Scientist: How does a nanobody grip a helical surface where greasy side chains lie among charged ones? It has to cover the hydrocarbon while leaving each charge a partner or access to water. Our target is a four-helix bundle copper-binding protein from Bacteroidota.

Target sequence: MKNEATEKAILACLSCMRACNWCASECIRMANADHVGCVEKCLDCAAICTMCAEFLSRDSSFGKPVMVLCAEICTACAEECEKHAHHHEHCRICAEACRACAEACRA

Starting nanobody: QVQLQESGGGLVQAGGSLRLSCAASGRTDFINAMAWFRQTPGKEREFVAAINTDGSYTLYADSVKGRLTISRGNAKNTVSLQMNVLKPDDTAVYYCAAADIRKPVLEIYWGQGTQVTVSS

This is the structural model for those sequences.
């Protein structure tokens, strides 16, 4: 499983984890019901990206299945965050990171 | 657009220590994760360690846990790899890597590599 796609996925997952945790934290501070979906998606995305990075770093035999799930969750998170991206930089940055991570995991 | 410069490689006896450093320059404002990979001739490049640039999360390959430590360097956009209790199996070219996560197609920036040689 070691190749350029795996290297990209490790780095993308770490970056996405950070962006999603930040976005979830900012959305919580806003205390706006319109952002509850964003919090939920961002927390799920941060969790799966953490697991994916760890599995890939150990060359786990479950790396491929985790990458598939990671791409799905990152895509859902990006779609949710994009609803708020024009008004909130944390949502825009998170969505961009999630899109890049999903692409890296599908490669 | 982003340049990575490694330093600190060299020759060391088994059980010894080295500290590698990597500095990112250029358009670095969206680099939020950096990593070390290593490669021996005839083998695939393998992951060593990674860090989010704010220092919030570190990740290690099983083969290096407890011996190698990745950390933020003293300068902005710099990471270090402290390498302790080195073994001959750690001999490799060590590459620094960074990713610009904003783009639809993730781009990995690679350094030129620095040689680490551990003699028995």
């Amino acid at each position: 499983m070691k190749n350029e796609a795996t290297e990209k996925a490790i780095l993308a997952c770490l970056s996405c984890m950070r962006a999603c945790n930040w976005c979830a934290s900012e959305c919580i501070r806003m205390a706006n019901a319109d952002h509850v979906g964003c919090v939920e998606k961002c927390l799920d995305c941060a969790a799966i990206c953490t697991m994916c990075a760890e599995f890939l770093s150990r060359d786990s035999s479950f790396g491929k299945p985790v990458m598939v799930l990671c791409a799905e969750i990152c895509t859902a998170c990006a779609e949710e965050c994009e609803k708020h991206a024009h008004h909130h930089e944390h949502c825009r940055i998170c969505a961009e990171a999630c899109r890049a991570c999903a692409e890296a995991c599908r490669a | 657009q982003v340049q990575l410069q490694e330093s600190g490689g060299g020759l060391v006896q088994a059980g010894g220590s080295l500290r590698l450093s990597c500095a990112a320059s250029g358009r670095t404002d969206f680099i939020n994760a950096m990593a070390w990979f290593r490669q021996t001739p005839g083998k695939e490049r393998e992951f060593v360690a990674a860090i989010n640039t704010d220092g919030s999360y570190t990740l290690y390959a099983d083969s290096v846990k407890g011996r190698l430590t990745i950390s933020r360097g003293n300068a902005k956009n710099t990471v270090s790899l402290q390498m302790n209790v080195l073994k001959p199996d750690d001999t490799a070219v060590y590459y620094c890597a960074a990713a610009d996560i904003r783009k639809p197609v993730l781009e990995i920036y690679w350094g030129q590599g620095t040689q680490v040689t551990v003699s028995s």

Colleague: All structures and outcomes here are model predictions, with no experiment behind them. Numbering runs sequentially along each chain, without an antibody scheme. Each round is compared with the parent, the best design so far.

Scientist: What does A35L do in the binder's CDR1?

Colleague: It is computed to be strongly unfavorable, leaving no reliable pose. Alanine only grazes target L11, but that need not mean spare room. Leucine probably crowds the helix.

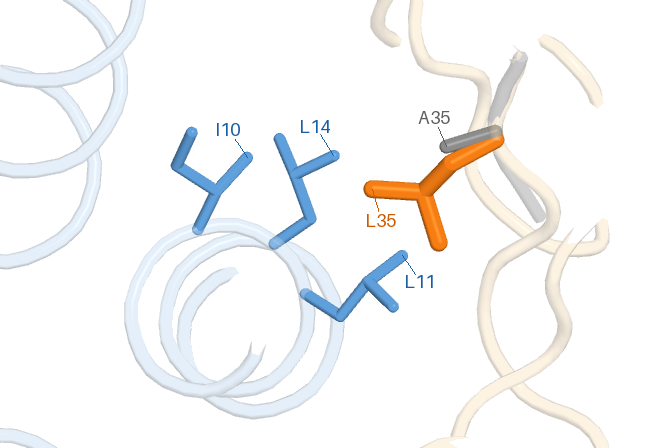
A35L overlaid on the parent's pose near target I10, L11 and L14, with the old side chain gray, the new one orange and target residues blue. Throughout, dashed lines are the polar contacts of just the one model drawn; the text goes by what most predictions agree on, which may be fewer bonds.

Scientist: And D54I, in CDR2?

Colleague: That too is computed to be strongly unfavorable. The aspartate lies against target R18 and forms a salt bridge with it. Isoleucine cannot answer that charge, which may explain why the pose becomes uncertain.

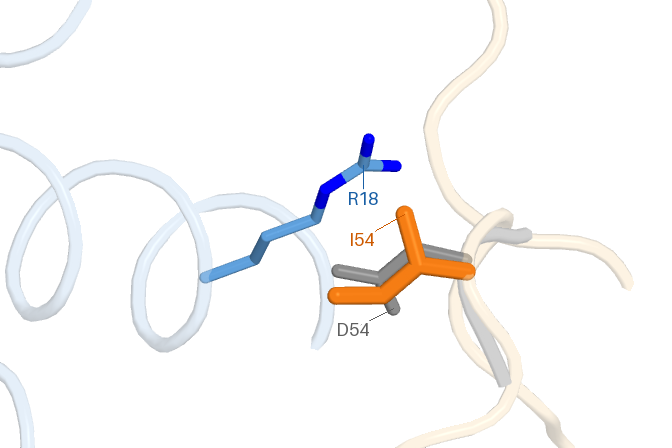
D54I overlaid on the parent's pose beside target R18.

Scientist: What about L59S, in the same loop?

Colleague: The swap is computed to be very unfavorable, with no trustworthy placement. Leucine rests on target A53, E54 and S57. Small, polar serine would presumably leave that patch poorly covered.

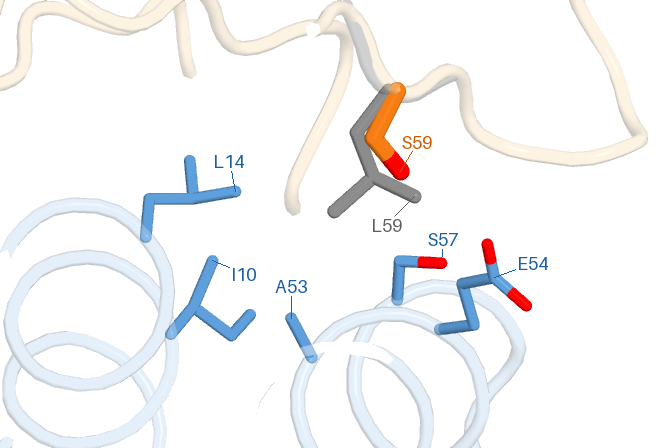
L59S overlaid on the parent's pose near target A53, E54 and S57.

Scientist: Suppose A33F in CDR1 comes with R102S in CDR3?

Colleague: Together they are computed to be heavily unfavorable, and docking is unresolved. Binder A33 sits against target L14, while binder R102 only brushes target E96. An oversized ring is a plausible cause, but this round cannot separate the swaps.

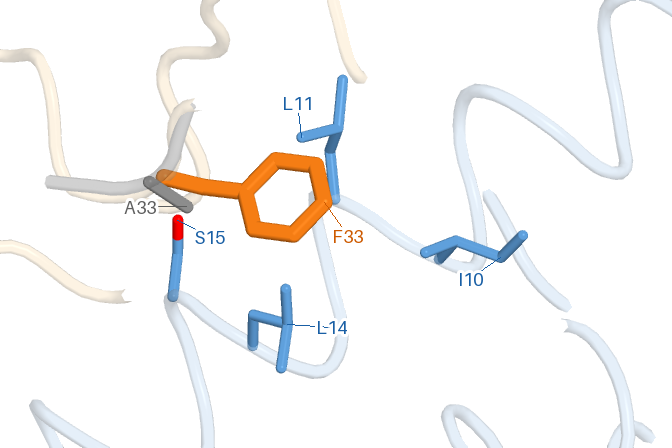
A33F overlaid on the parent's pose near target L11, L14 and S15.

Scientist: How about D54L with I108L in CDR3?

Colleague: This pair is computed to be strongly unfavorable, again without a dependable pose. It removes the charge facing target R18 and reshapes a side chain lying on target E7, K8 and L11. The lost charge could suffice, so I108L cannot be judged alone.

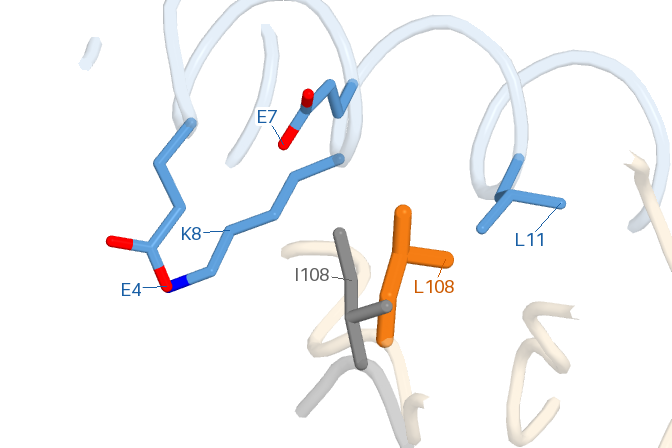
I108L overlaid on the parent's pose near target E7, K8 and L11.

Scientist: What happens with A50L in CDR2?

Colleague: It is computed to be unfavorable by a wide margin, and no clear arrangement emerges. Alanine just reaches target L14. Leucine suits that neighbor chemically, so I suspect the trouble is bulk.

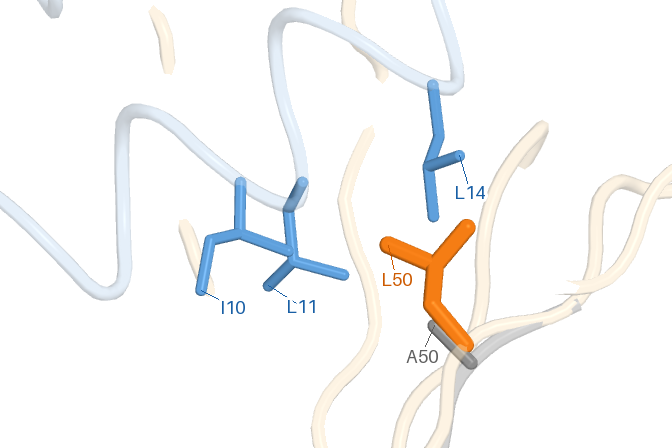
A50L overlaid on the parent's pose near target I10, L11 and L14.

Scientist: And A33V together with L59I?

Colleague: The combination is computed to be very unfavorable, with the pose in doubt. Both swaps introduce branching next to the backbone, where the parent meets target L14 and the A53, E54 and S57 patch. Shape may matter at either place.

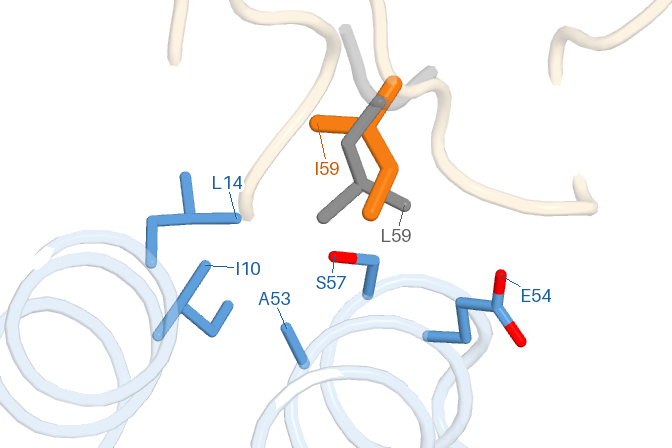
L59I near target A53, E54 and S57.

Scientist: What does I108K do?

Colleague: It is computed to be strongly unfavorable and yields no convincing complex. Isoleucine covers target L11 and touches E7 and K8. Lysine might pair with E7, but would bring positive charge near K8 and probably cover L11 less well.

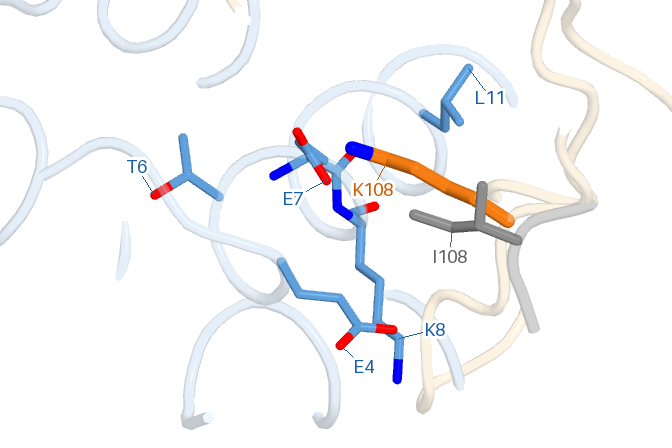
I108K overlaid on the parent's pose near target E7, K8 and L11.

Scientist: And I101R, in CDR3?

Colleague: That is computed to be plainly unfavorable. Isoleucine nestles against target A12, S15, A97 and A100. Arginine instead touches target I93 and forms a salt bridge with E96, but approaches the like charge of R92. Binder A35 also gains contact with target L11. These gains apparently do not repay the lost packing and possible repulsion.

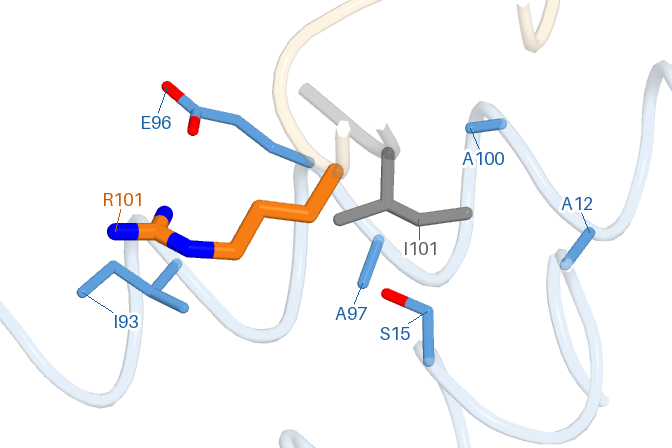
I101R near target A12, S15, I93, E96, A97 and A100.

Scientist: How does A50K fare?

Colleague: It is computed to be sharply unfavorable, with no settled docking. Lysine puts length and charge where alanine skims target L14. Taken with A50L, this suggests there is little room.

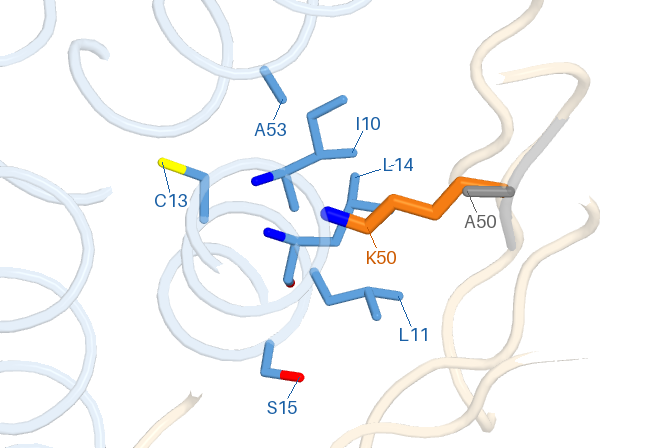
A50K overlaid on the parent's pose near target I10, L11 and L14.

Scientist: What about A33M?

Colleague: This single swap is computed to be strongly unfavorable, and its placement is unreliable. Even flexible methionine seems unable to replace alanine against target L14. Crowding would fit the phenylalanine and valine variants too.

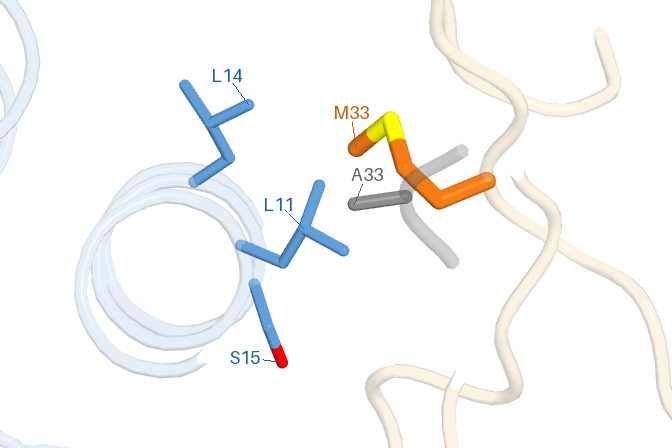
A33M near target L11, L14 and S15.

Scientist: And N52R, in CDR2?

Colleague: It is computed to be very unfavorable, leaving the pose undetermined. Asparagine touches target L14 and R18 and hydrogen-bonds to the L14 backbone. Arginine may be too long, and could repel R18.

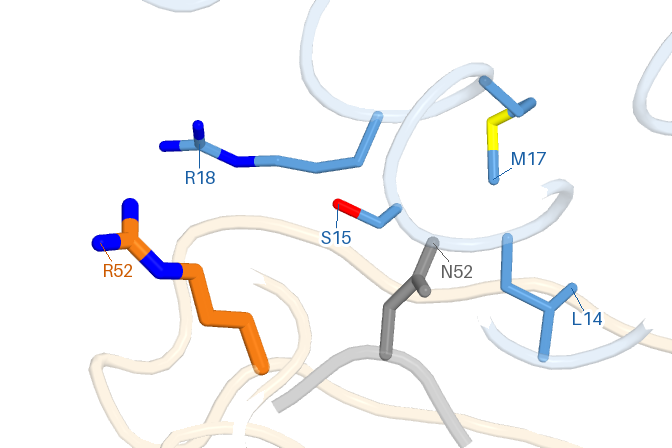
N52R near target L14, S15, M17 and R18.

Scientist: What if R102L accompanies I108K?

Colleague: They are computed to be strongly unfavorable, with no credible docking. The swaps alter a glancing contact with target E96 and the packing on E7, K8 and L11. I108K already does comparable damage alone, so we learn little about R102L.

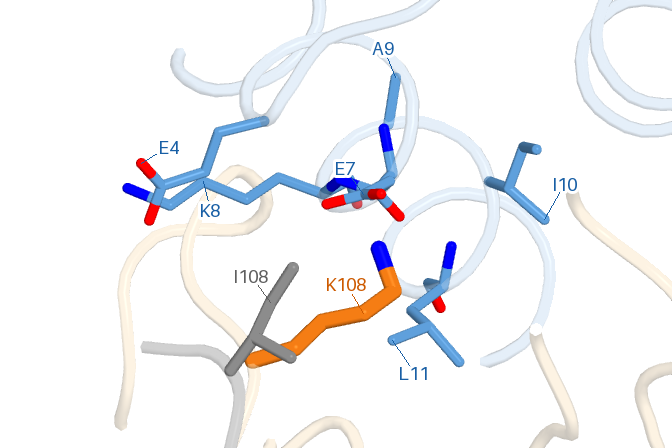
I108K overlaid on the parent's pose near target E7, K8 and L11.

Scientist: And D54A?

Colleague: That is computed to be heavily unfavorable, and the pose is again uncertain. Alanine adds no bulk, so the common thread with isoleucine and leucine appears to be the missing salt bridge to target R18. The starting design remains the parent.

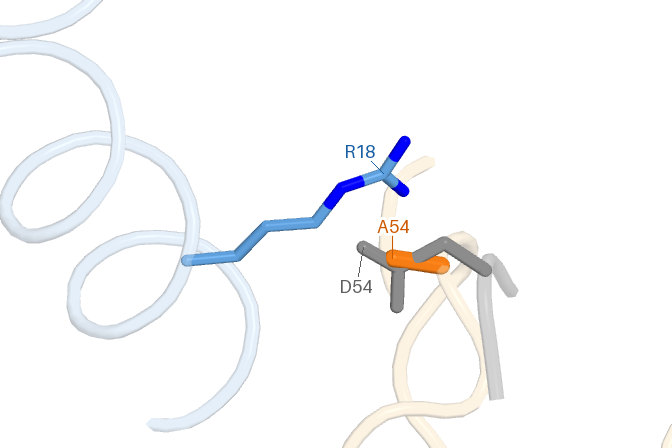
D54A overlaid on the parent's pose beside target R18.

Scientist: What does N52V do?

Colleague: It is computed to be plainly favorable and becomes the parent. Valine keeps contact with target R18 but gives up the packing and backbone hydrogen bond at L14. Elsewhere, binder R102 gains a salt bridge with target E96 while nearing positively charged R92. A compact, uncharged side chain may suit the hydrocarbon stem of R18, though these contacts do not fully explain the gain.

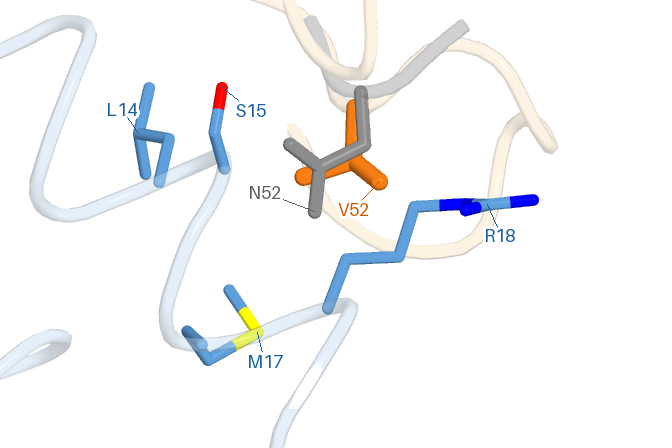
N52V near target L14, S15, M17 and R18.

Scientist: On that parent, what about N32S in CDR1 with P104A in CDR3?

Colleague: The pair is computed to be plainly favorable, and both swaps are kept. Asparagine touches target S15 and R18, whereas serine touches only S15 and hydrogen-bonds to it. Proline barely reaches target E103, while alanine settles against E96, and binder K103 gains a backbone hydrogen bond to that glutamate. Binder R102 moves clear of target R92, although binder A33 loses contact with target L14, and binder I101 with target S15. Removing proline may let the loop adjust, but neither swap can take the credit alone.

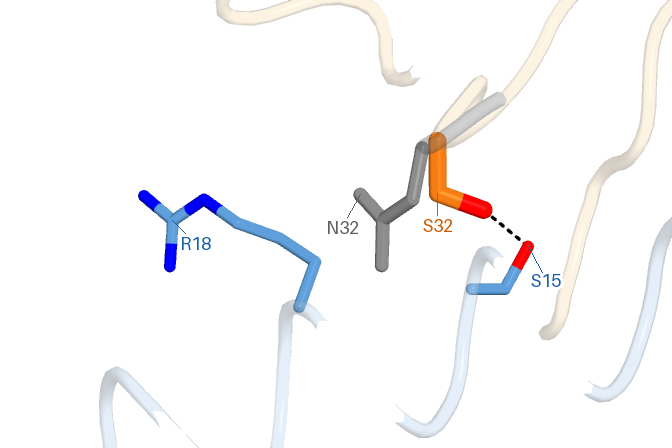
N32S beside target S15 and R18.

Scientist: Which design comes out best overall?

Colleague: The one carrying N32S, N52V and P104A. It is computed to be far more favorable than the start, with a confidently predicted interface.

Final nanobody: QVQLQESGGGLVQAGGSLRLSCAASGRTDFISAMAWFRQTPGKEREFVAAIVTDGSYTLYADSVKGRLTISRGNAKNTVSLQMNVLKPDDTAVYYCAAADIRKAVLEIYWGQGTQVTVSS

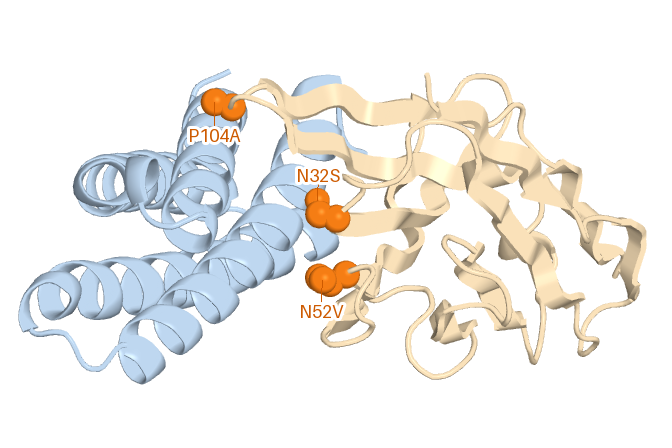
The final complex, with the target pale blue, the binder pale orange and the side chains changed from the start as orange spheres.

Scientist: So what does this target want from a binder?

Colleague: The predictions favor an acidic side chain at binder 54 to pair with target R18, and compact valine at 52 against target L14 and R18. They favor hydrophobic cover from binder L59 over target A53, E54 and S57, from I101 over A97 and A100, and from I108 over K8 and L11. Serine at 32 and alanine at 104 are favored together, meeting target S15 and E96.

Other modelled supports are never varied: binder F37, R45 and W110 meet target E7, binder F47 covers target I10 and S57, and binder Y57 lies on target L14, M17 and T50 while hydrogen-bonding to E54.

The predictions favor keeping alanine at binder 33, 35 and 50, where target L11 and L14 seem to leave little space. They argue against removing the charge at 54, putting serine at 59, or placing long, positive side chains at 52, 101 and 108.